# Sequence changes at the interface of a minibinder with a helicase-related protein

The target is a helicase-related protein from Ligilactobacillus salivarius, possibly a single domain of it.

Target sequence: MKYLVSEERVKYVVEQSKYYGYDGDVLHGLVFVSRKEEADEIAKLLTKNGYPSQMLSGEDSQEQREQAIEKLKDGELTYLVTVDIFNEGIDIPFINQVIMMRKTESVIVFVQQLGRGLRKA

Starting minibinder, 82 residues: EKKRKIQIILVLEDPMIIIRIKREIKNGEIELYIKAKLYIFNKKKEKESRKLYKKIMELVKKEFSKDAKIVSFEPSKEFEYI

A model of the two together, with the target as the first chain:
Amino acid sequence: MKYLVSEERVKYVVEQSKYYGYDGDVLHGLVFVSRKEEADEIAKLLTKNGYPSQMLSGEDSQEQREQAIEKLKDGELTYLVTVDIFNEGIDIPFINQVIMMRKTESVIVFVQQLGRGLRKA
Amino acid sequence: EKKRKIQIILVLEDPMIIIRIKREIKNGEIELYIKAKLYIFNKKKEKESRKLYKKIMELVKKEFSKDAKIVSFEPSKEFEYI
Repeated sequence: MKYLVSEERVKYVVEQSKYYGYDGDVLHGLVFVSRKEEADEIAKLLTKNGYPSQMLSGEDSQEQREQAIEKLKDGELTYLVTVDIFNEGIDIPFINQVIMMRKTESVIVFVQQLGRGLRKA
Repeated sequence: EKKRKIQIILVLEDPMIIIRIKREIKNGEIELYIKAKLYIFNKKKEKESRKLYKKIMELVKKEFSKDAKIVSFEPSKEFEYI
């Protein structure tokens, strides 16, 4: 696996987010990735690039998750990075950006799932 | 409640494709503004990557138009080497 490819991916995410990526005054974002190990790496890379970020996973307690969401709300964190999709964060009213990171070869099923999610408010 | 505007960014890996979707709710109707770009790490895979990019963007247009209005659809025909 190419580490450079992951870092390049984060750089382009950051550029796209900064220039085109959200509605409102302050960025409050979620990043969905497919694997826990990837989530930790992406959170560290986002932080390195000036966007304080933290991973959330199924191993975190409810209290830890609530604390992370409060940090996101108050601006201490710019992104939360999690493995779950459409399960938790999409209904948080202050979120104004969602980034979904997937392998291109698996996108056909994912696009169908996302299309259904876009149909419902 | 419900968000009227949200930006969704799909970051696809190998080949890298970035798809940006602005979703707005206007008069009860979901409106989408879609842009995309292909990024190529391996010049030897350019032709294959372009074919896959085209297939994916056709799928995106087909699937998202089922219950939403695609107001703009701008998959870039230019690609960037990285």

In the starting complex, the binder's first strand pairs with the backbone of target N96, V98, M100 and R102. The binder's helix lies along the target helix that carries V107, V111, L118 and R119, while its second strand faces target Y12, Q16 and Y20.

All structures and binding effects described here are computed, and none is an experimental observation. Changes always refer to binder residues, and each variant is compared with the parent sequence, the best design up to that point.

## The paired strand and its flanks

I21K/I82L alters a second-strand isoleucine that grazes target L114 and the terminal isoleucine, which rests on target E8 and Y12. The variant is expected to reduce affinity sharply. Binder K21 reaches target L118, and the new leucine keeps only target Y12. A charge beside a nonpolar patch may be costly, although the two changes cannot be separated.

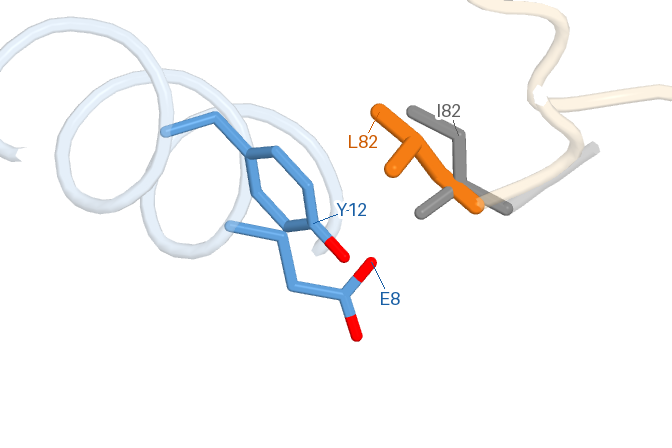
I82L beside target E8 and Y12, with the old side chain in gray, the new one in orange and target residues in blue. Here and below, any dashes link polar atoms that lie close in one sampled model; only those that persist from model to model count as bonds in the text.

In I9E/D14N/D67I, the original residues respectively contact target Q97 and I99, skim target T104, and form a salt bridge with target R119. By the model, this variant is less likely to bind. Binder E9 keeps its backbone pairing but loses the packing, suggesting that a carboxylate is a poor partner for target I99. Binder N14 stays marginal, and I67 lies against target G115, L118 and R119.

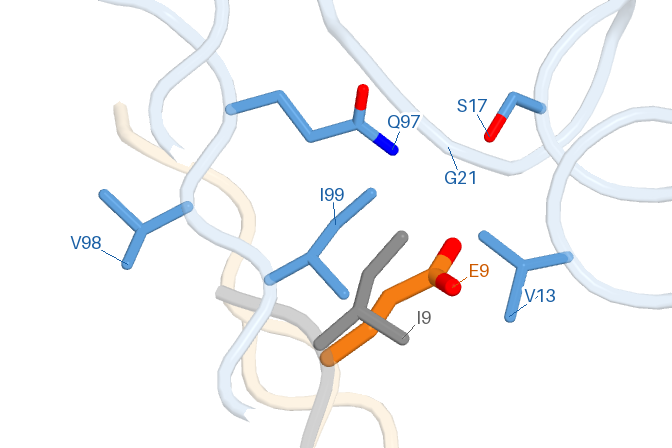
I9E among target V13, S17, Q97 and I99.

I9E/L12G combines the same glutamate with removal of a loop side chain that covers target T104 and V107. Predicted affinity falls. The binder adopts a different pose in which neither new residue holds a lasting contact, plausibly because two hydrophobic anchors are gone.

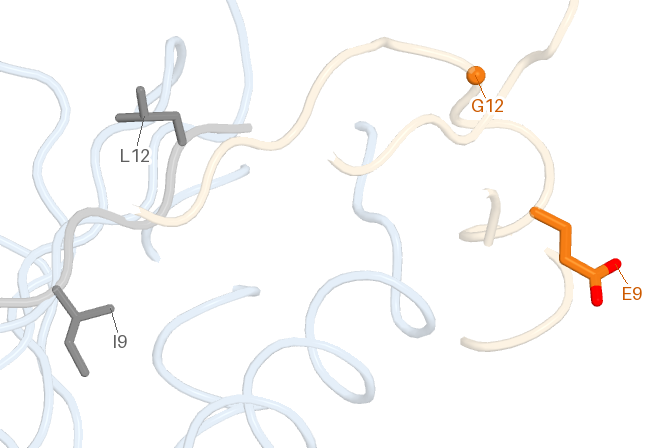
I9E/L12G, with the parent binder superimposed on the variant's pose.

I9M/V11P/I30L changes two strand residues that pair with target V98, M100 and R102, plus an isoleucine against target R119. The model makes binding far less likely. In the resulting pose, binder M9 sits loosely by target L4 and S6, L30 brushes target L118 and R119, and P11 is disengaged. Proline has no amide hydrogen and probably interrupts the pairing.

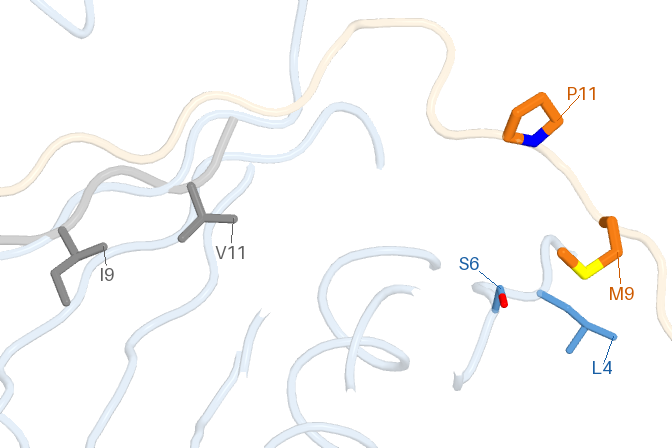
I9M/V11P near target L4 and S6, with the parent binder superimposed.

K2L/R20N replaces a lysine at the fringe of target A121 and an arginine that hydrogen-bonds to target Q16 and leans on target Y20. It is expected to enhance affinity and becomes the parent sequence. Neither new residue makes much contact, but the pose shifts, and binder R4 now bonds to the backbone of target I92 and I95 while touching target P93. The benefit may therefore be indirect.

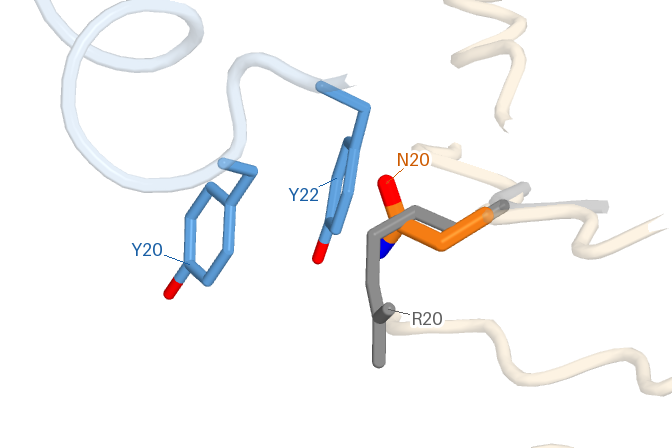
R20N beside target Y20 and Y22, with the parent binder superimposed.

## The first strand and the target loop at P93

R4K/V11L alters that loop-binding arginine and a valine that contacts target V13 and M101 and pairs with target M100. Predicted affinity is essentially unchanged, and the parent sequence stays. Binder K4 has no stable partner, while L11 makes a backbone hydrogen bond to target R9 and touches target R102. Because the pose differs, this does not show that the original arrangement tolerates either change.

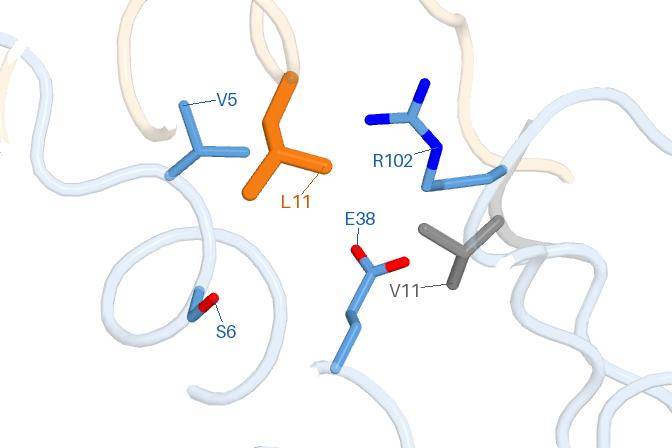
V11L near target V5, S6, E38 and R102, with the parent binder superimposed.

R4F/I6A exchanges the same arginine and shortens an isoleucine that rests on target N96. A large loss of affinity is predicted. The binder shifts, placing its F4 on target M100 and L114 and its A6 on target I95, N96 and Q97. A phenyl ring cannot donate arginine's hydrogen bonds, which may explain part of the loss.

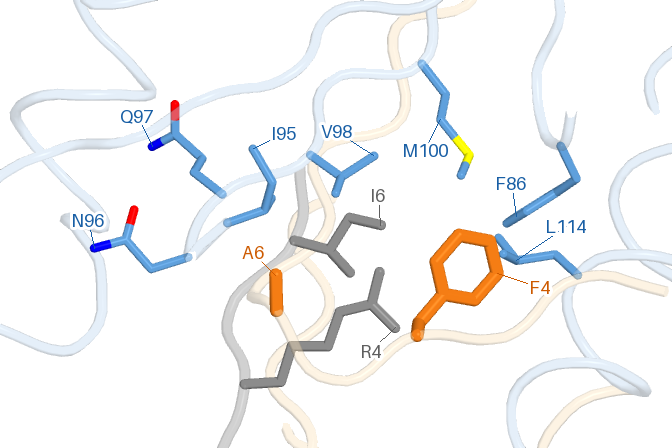
R4F/I6A among target I95, N96, M100 and L114, with the parent binder superimposed.

I6F/M16V/L52E changes residues that touch target N96, V13 and T104, respectively. This combination is much less likely to bind, by the model. Binder F6 adds target L118, V16 moves to target Y12, and E52 loses its hold. Binder R4 also leaves target P93. Crowding by the ring or lost helix packing could be responsible.

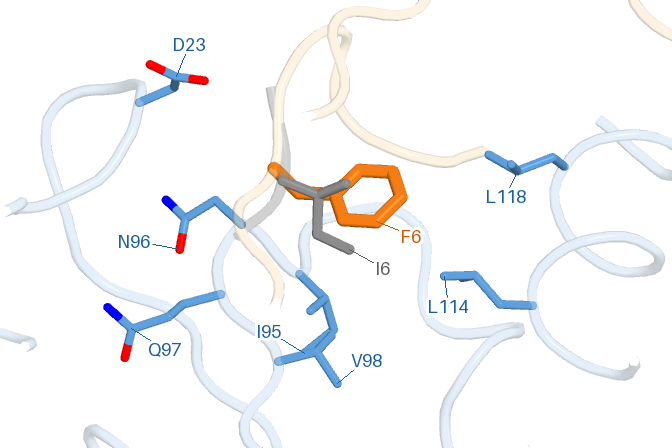
I6F among target I95, N96, V98 and L118.

R4L/L59N replaces the loop-binding arginine and a helix leucine seated on target V107, I108 and V111. Affinity is expected to drop steeply. Binder L4 only skims the loop, and N59 makes no persistent contact. Each change seems mismatched, with a hydrocarbon facing backbone carbonyls and a polar amide facing hydrophobic side chains.

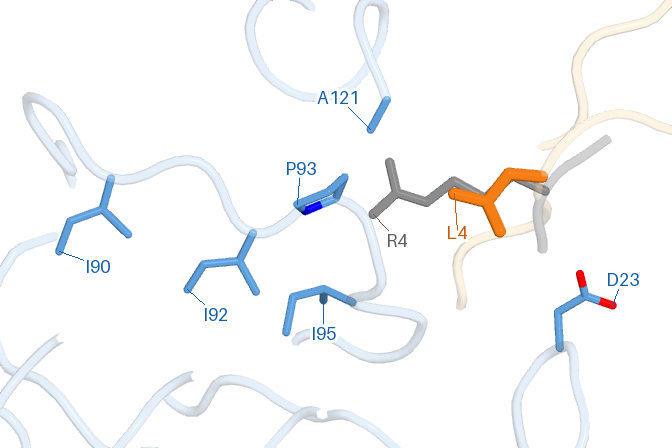
R4L beside target I92, P93, I95 and A121.

In L10N/V11T/F41L, the old leucine contacts target M100 and F110, the valine target V13, M100 and M101, and the phenylalanine target R9. The model finds binding about equally likely, and the changes are not retained. Binder N10 is disengaged, T11 makes a backbone hydrogen bond to target R102, and L41 is peripheral. The pose is different, and these sparse contacts do not explain the neutral result.

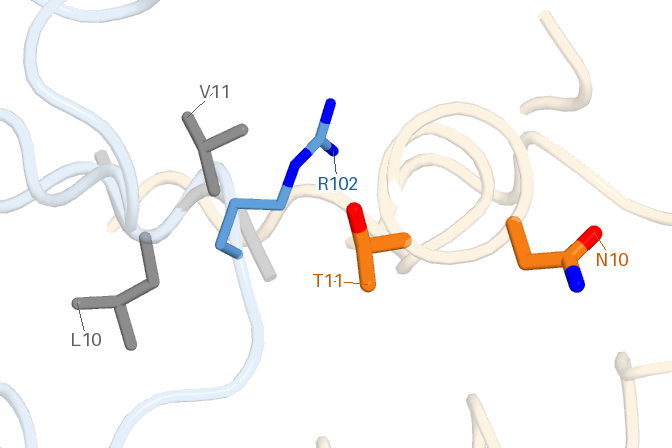
L10N/V11T near target R102, with the parent binder superimposed.

Q7P/L10M alters the same leucine and a glutamine that pairs with target N96 and V98 and hydrogen-bonds to target Q97. The variant is expected to reduce affinity greatly. Binder P7 pairs only with target V98, M10 meets target F110 and L114, and R4 releases the loop as the pose shifts. As at binder position 11, proline's missing donor is a likely cause.

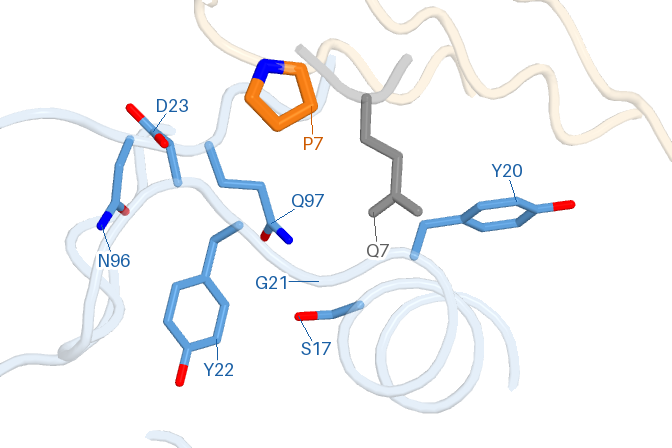
Q7P among target Y20, Y22, N96 and Q97.

V11G/N20D strips the side chain lying on target V13 and M101 and puts a charge where asparagine grazes target Y20. Binding becomes less likely in the model. The binder docks differently, with its G11 out of steady contact and its D20 touching target Y20 and bonding to target Q97. Glycine's flexibility may weaken the strand.

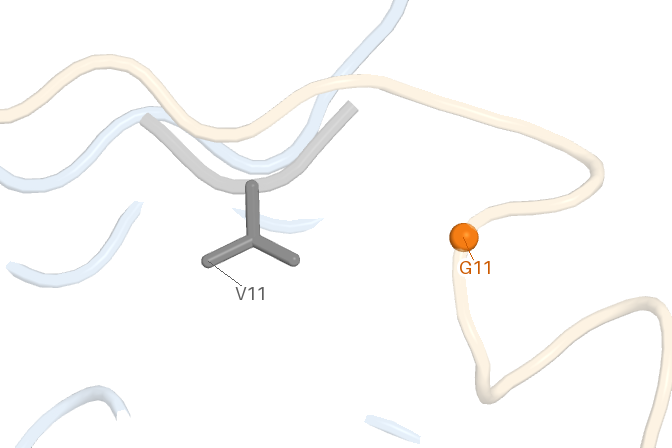
V11G, with the parent binder superimposed on the variant's pose.

## The target helices on either side of the strand

I8V/P15L/D67Y changes an isoleucine against target V98, F110 and L114, a proline with no regular target partner, and the aspartate paired with target R119. The variant is more likely to bind, by the model, and all three changes are carried forward. Binder V8 keeps target L114, L15 stays off the interface, and Y67 spreads over target G115, R116 and R119. Binder R23 gains a bond to the backbone of target K120, and binder L32 meets target L118. Broad aromatic packing may outweigh the lost salt bridge, but no variant isolates it.

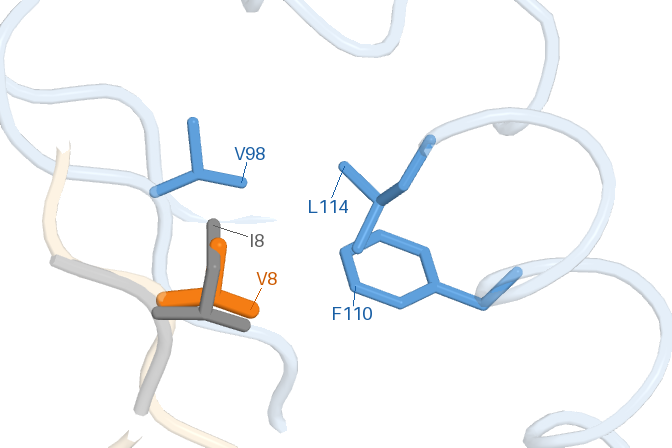
I8V beside target V98, F110 and L114.

L12T/Y39I/F41W involves residues that respectively rest on target V107, brush target Y20 and contact target R9. No appreciable change in affinity is expected, so the parent sequence stands. Binder T12 makes only glancing contacts, whereas I39 reaches target Y12 and Q16 and W41 covers target R9 and Y12. These gains may be offset by packing lost between the binder's helix and target V107 and V111.

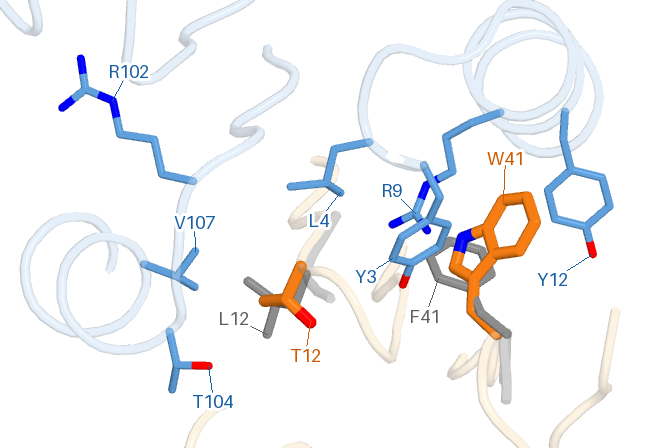
L12T/F41W among target R9, Y12, T104 and V107.

L12Q/R23L replaces the leucine on target V107 and the arginine bonded to the backbone of target L118 and K120. It is expected to reduce affinity. Binder Q12 hydrogen-bonds to target T104 and the backbone of target R102, while L23 simply lies against target L118. The new polar contacts apparently do not repay the loss of packing and of the arginine's bonds.

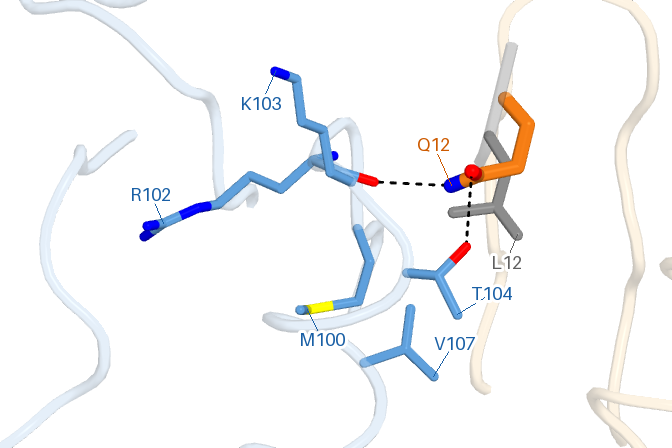
L12Q beside target R102, T104 and V107.

I6L/I18T alters one isoleucine touching target I90 and N96 and another at the margin of target S17 and Y20. Predicted affinity rises, making this the parent sequence. Binder L6 fits along target I95, N96 and Q97, and both T18 and I9 of the binder now meet target Q16. Leucine's shape may suit the start of the target strand, and a small polar threonine may suit the glutamine, though their contributions are unresolved.

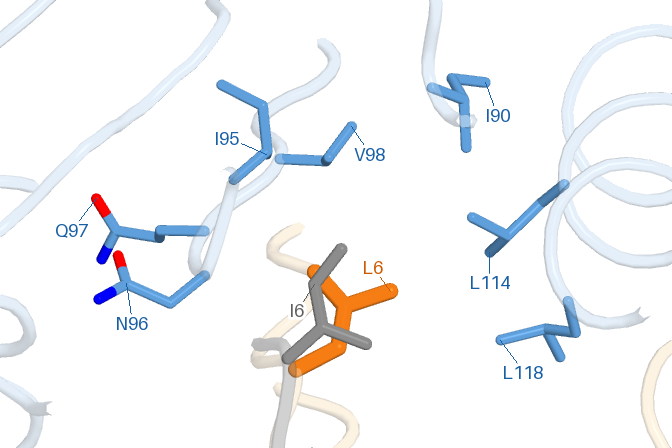
I6L among target I90, I95, N96 and Q97.

In Q7M/I9L/R23K, the glutamine bonds to target Q97 and touches target Y20, the isoleucine contacts target Q16 and I99, and the arginine bonds to target L118 and K120. The model rates the variant less likely to bind. Strand pairing survives, binder M7 and L9 pack more widely, and K23 keeps the arginine's partners. However, the hydrogen bond to target Q97 disappears, as does that between binder R4 and target I92, and added packing may not compensate.

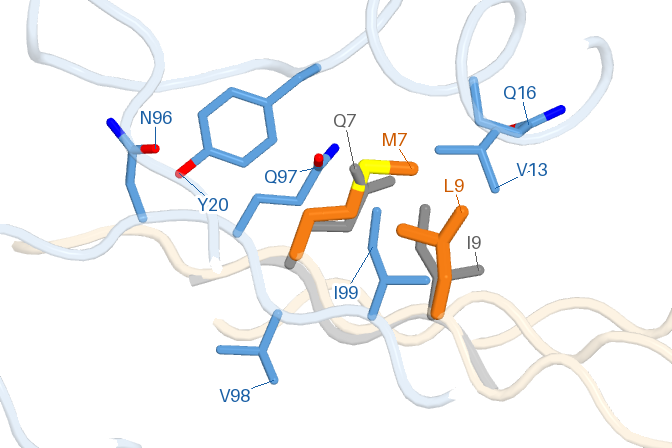
Q7M/I9L among target V13, Q16, Y20, Q97 and I99.

R23V/L59F changes the same arginine and the leucine on target V107, I108 and V111. Lower affinity is expected. Binder V23 scarcely reaches target A121, and F59 trades target V107 for Q112. The missing hydrogen bonds, a poorer fit of the ring, or both could account for this.

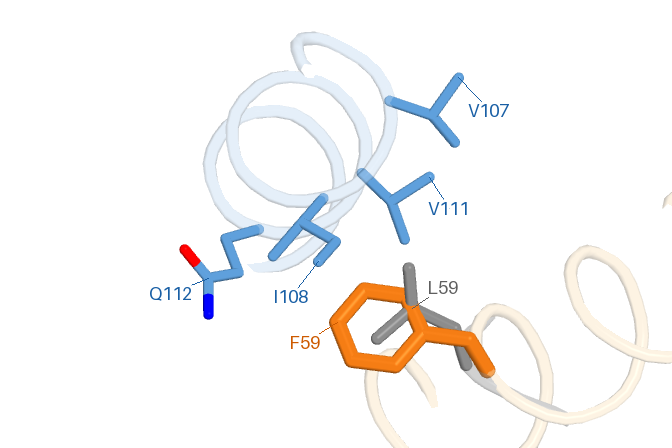
L59F against target V107, I108, V111 and Q112.

## The assembled interface

The best design carries K2L/I6L/I8V/P15L/I18T/R20N/D67Y. By the model, it is far more likely to bind than the starting design, and its interface is predicted with confidence.

Final sequence: ELKRKLQVILVLEDLMITINIKREIKNGEIELYIKAKLYIFNKKKEKESRKLYKKIMELVKKEFSKYAKIVSFEPSKEFEYI

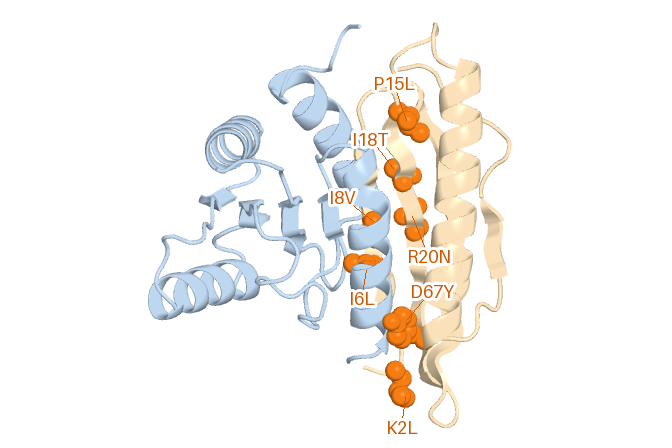
The final complex, with the target in pale blue, the binder in pale orange and side chains that differ from the start as orange spheres.

The predictions favor a binder strand that pairs without interruption along target N96, V98 and M100. Its preferred side chains are moderately sized and aliphatic (binder L6, V8, I9, L10 and V11), with binder Q7 bonding to target Q97. On either side, binder R4 and R23 donate hydrogen bonds to the target backbone. Against the target helix from V107 to R119, the favored binder surface is hydrophobic or aromatic, including L12, L59, F64 and Y67.

Because every variant combines changes, preferences at single positions remain inferences. The predictions argue against proline or glycine in the paired strand, glutamate at binder position 9, alanine or phenylalanine at 6, asparagine or phenylalanine at 59, and nonpolar replacements for the arginines at 4 and 23.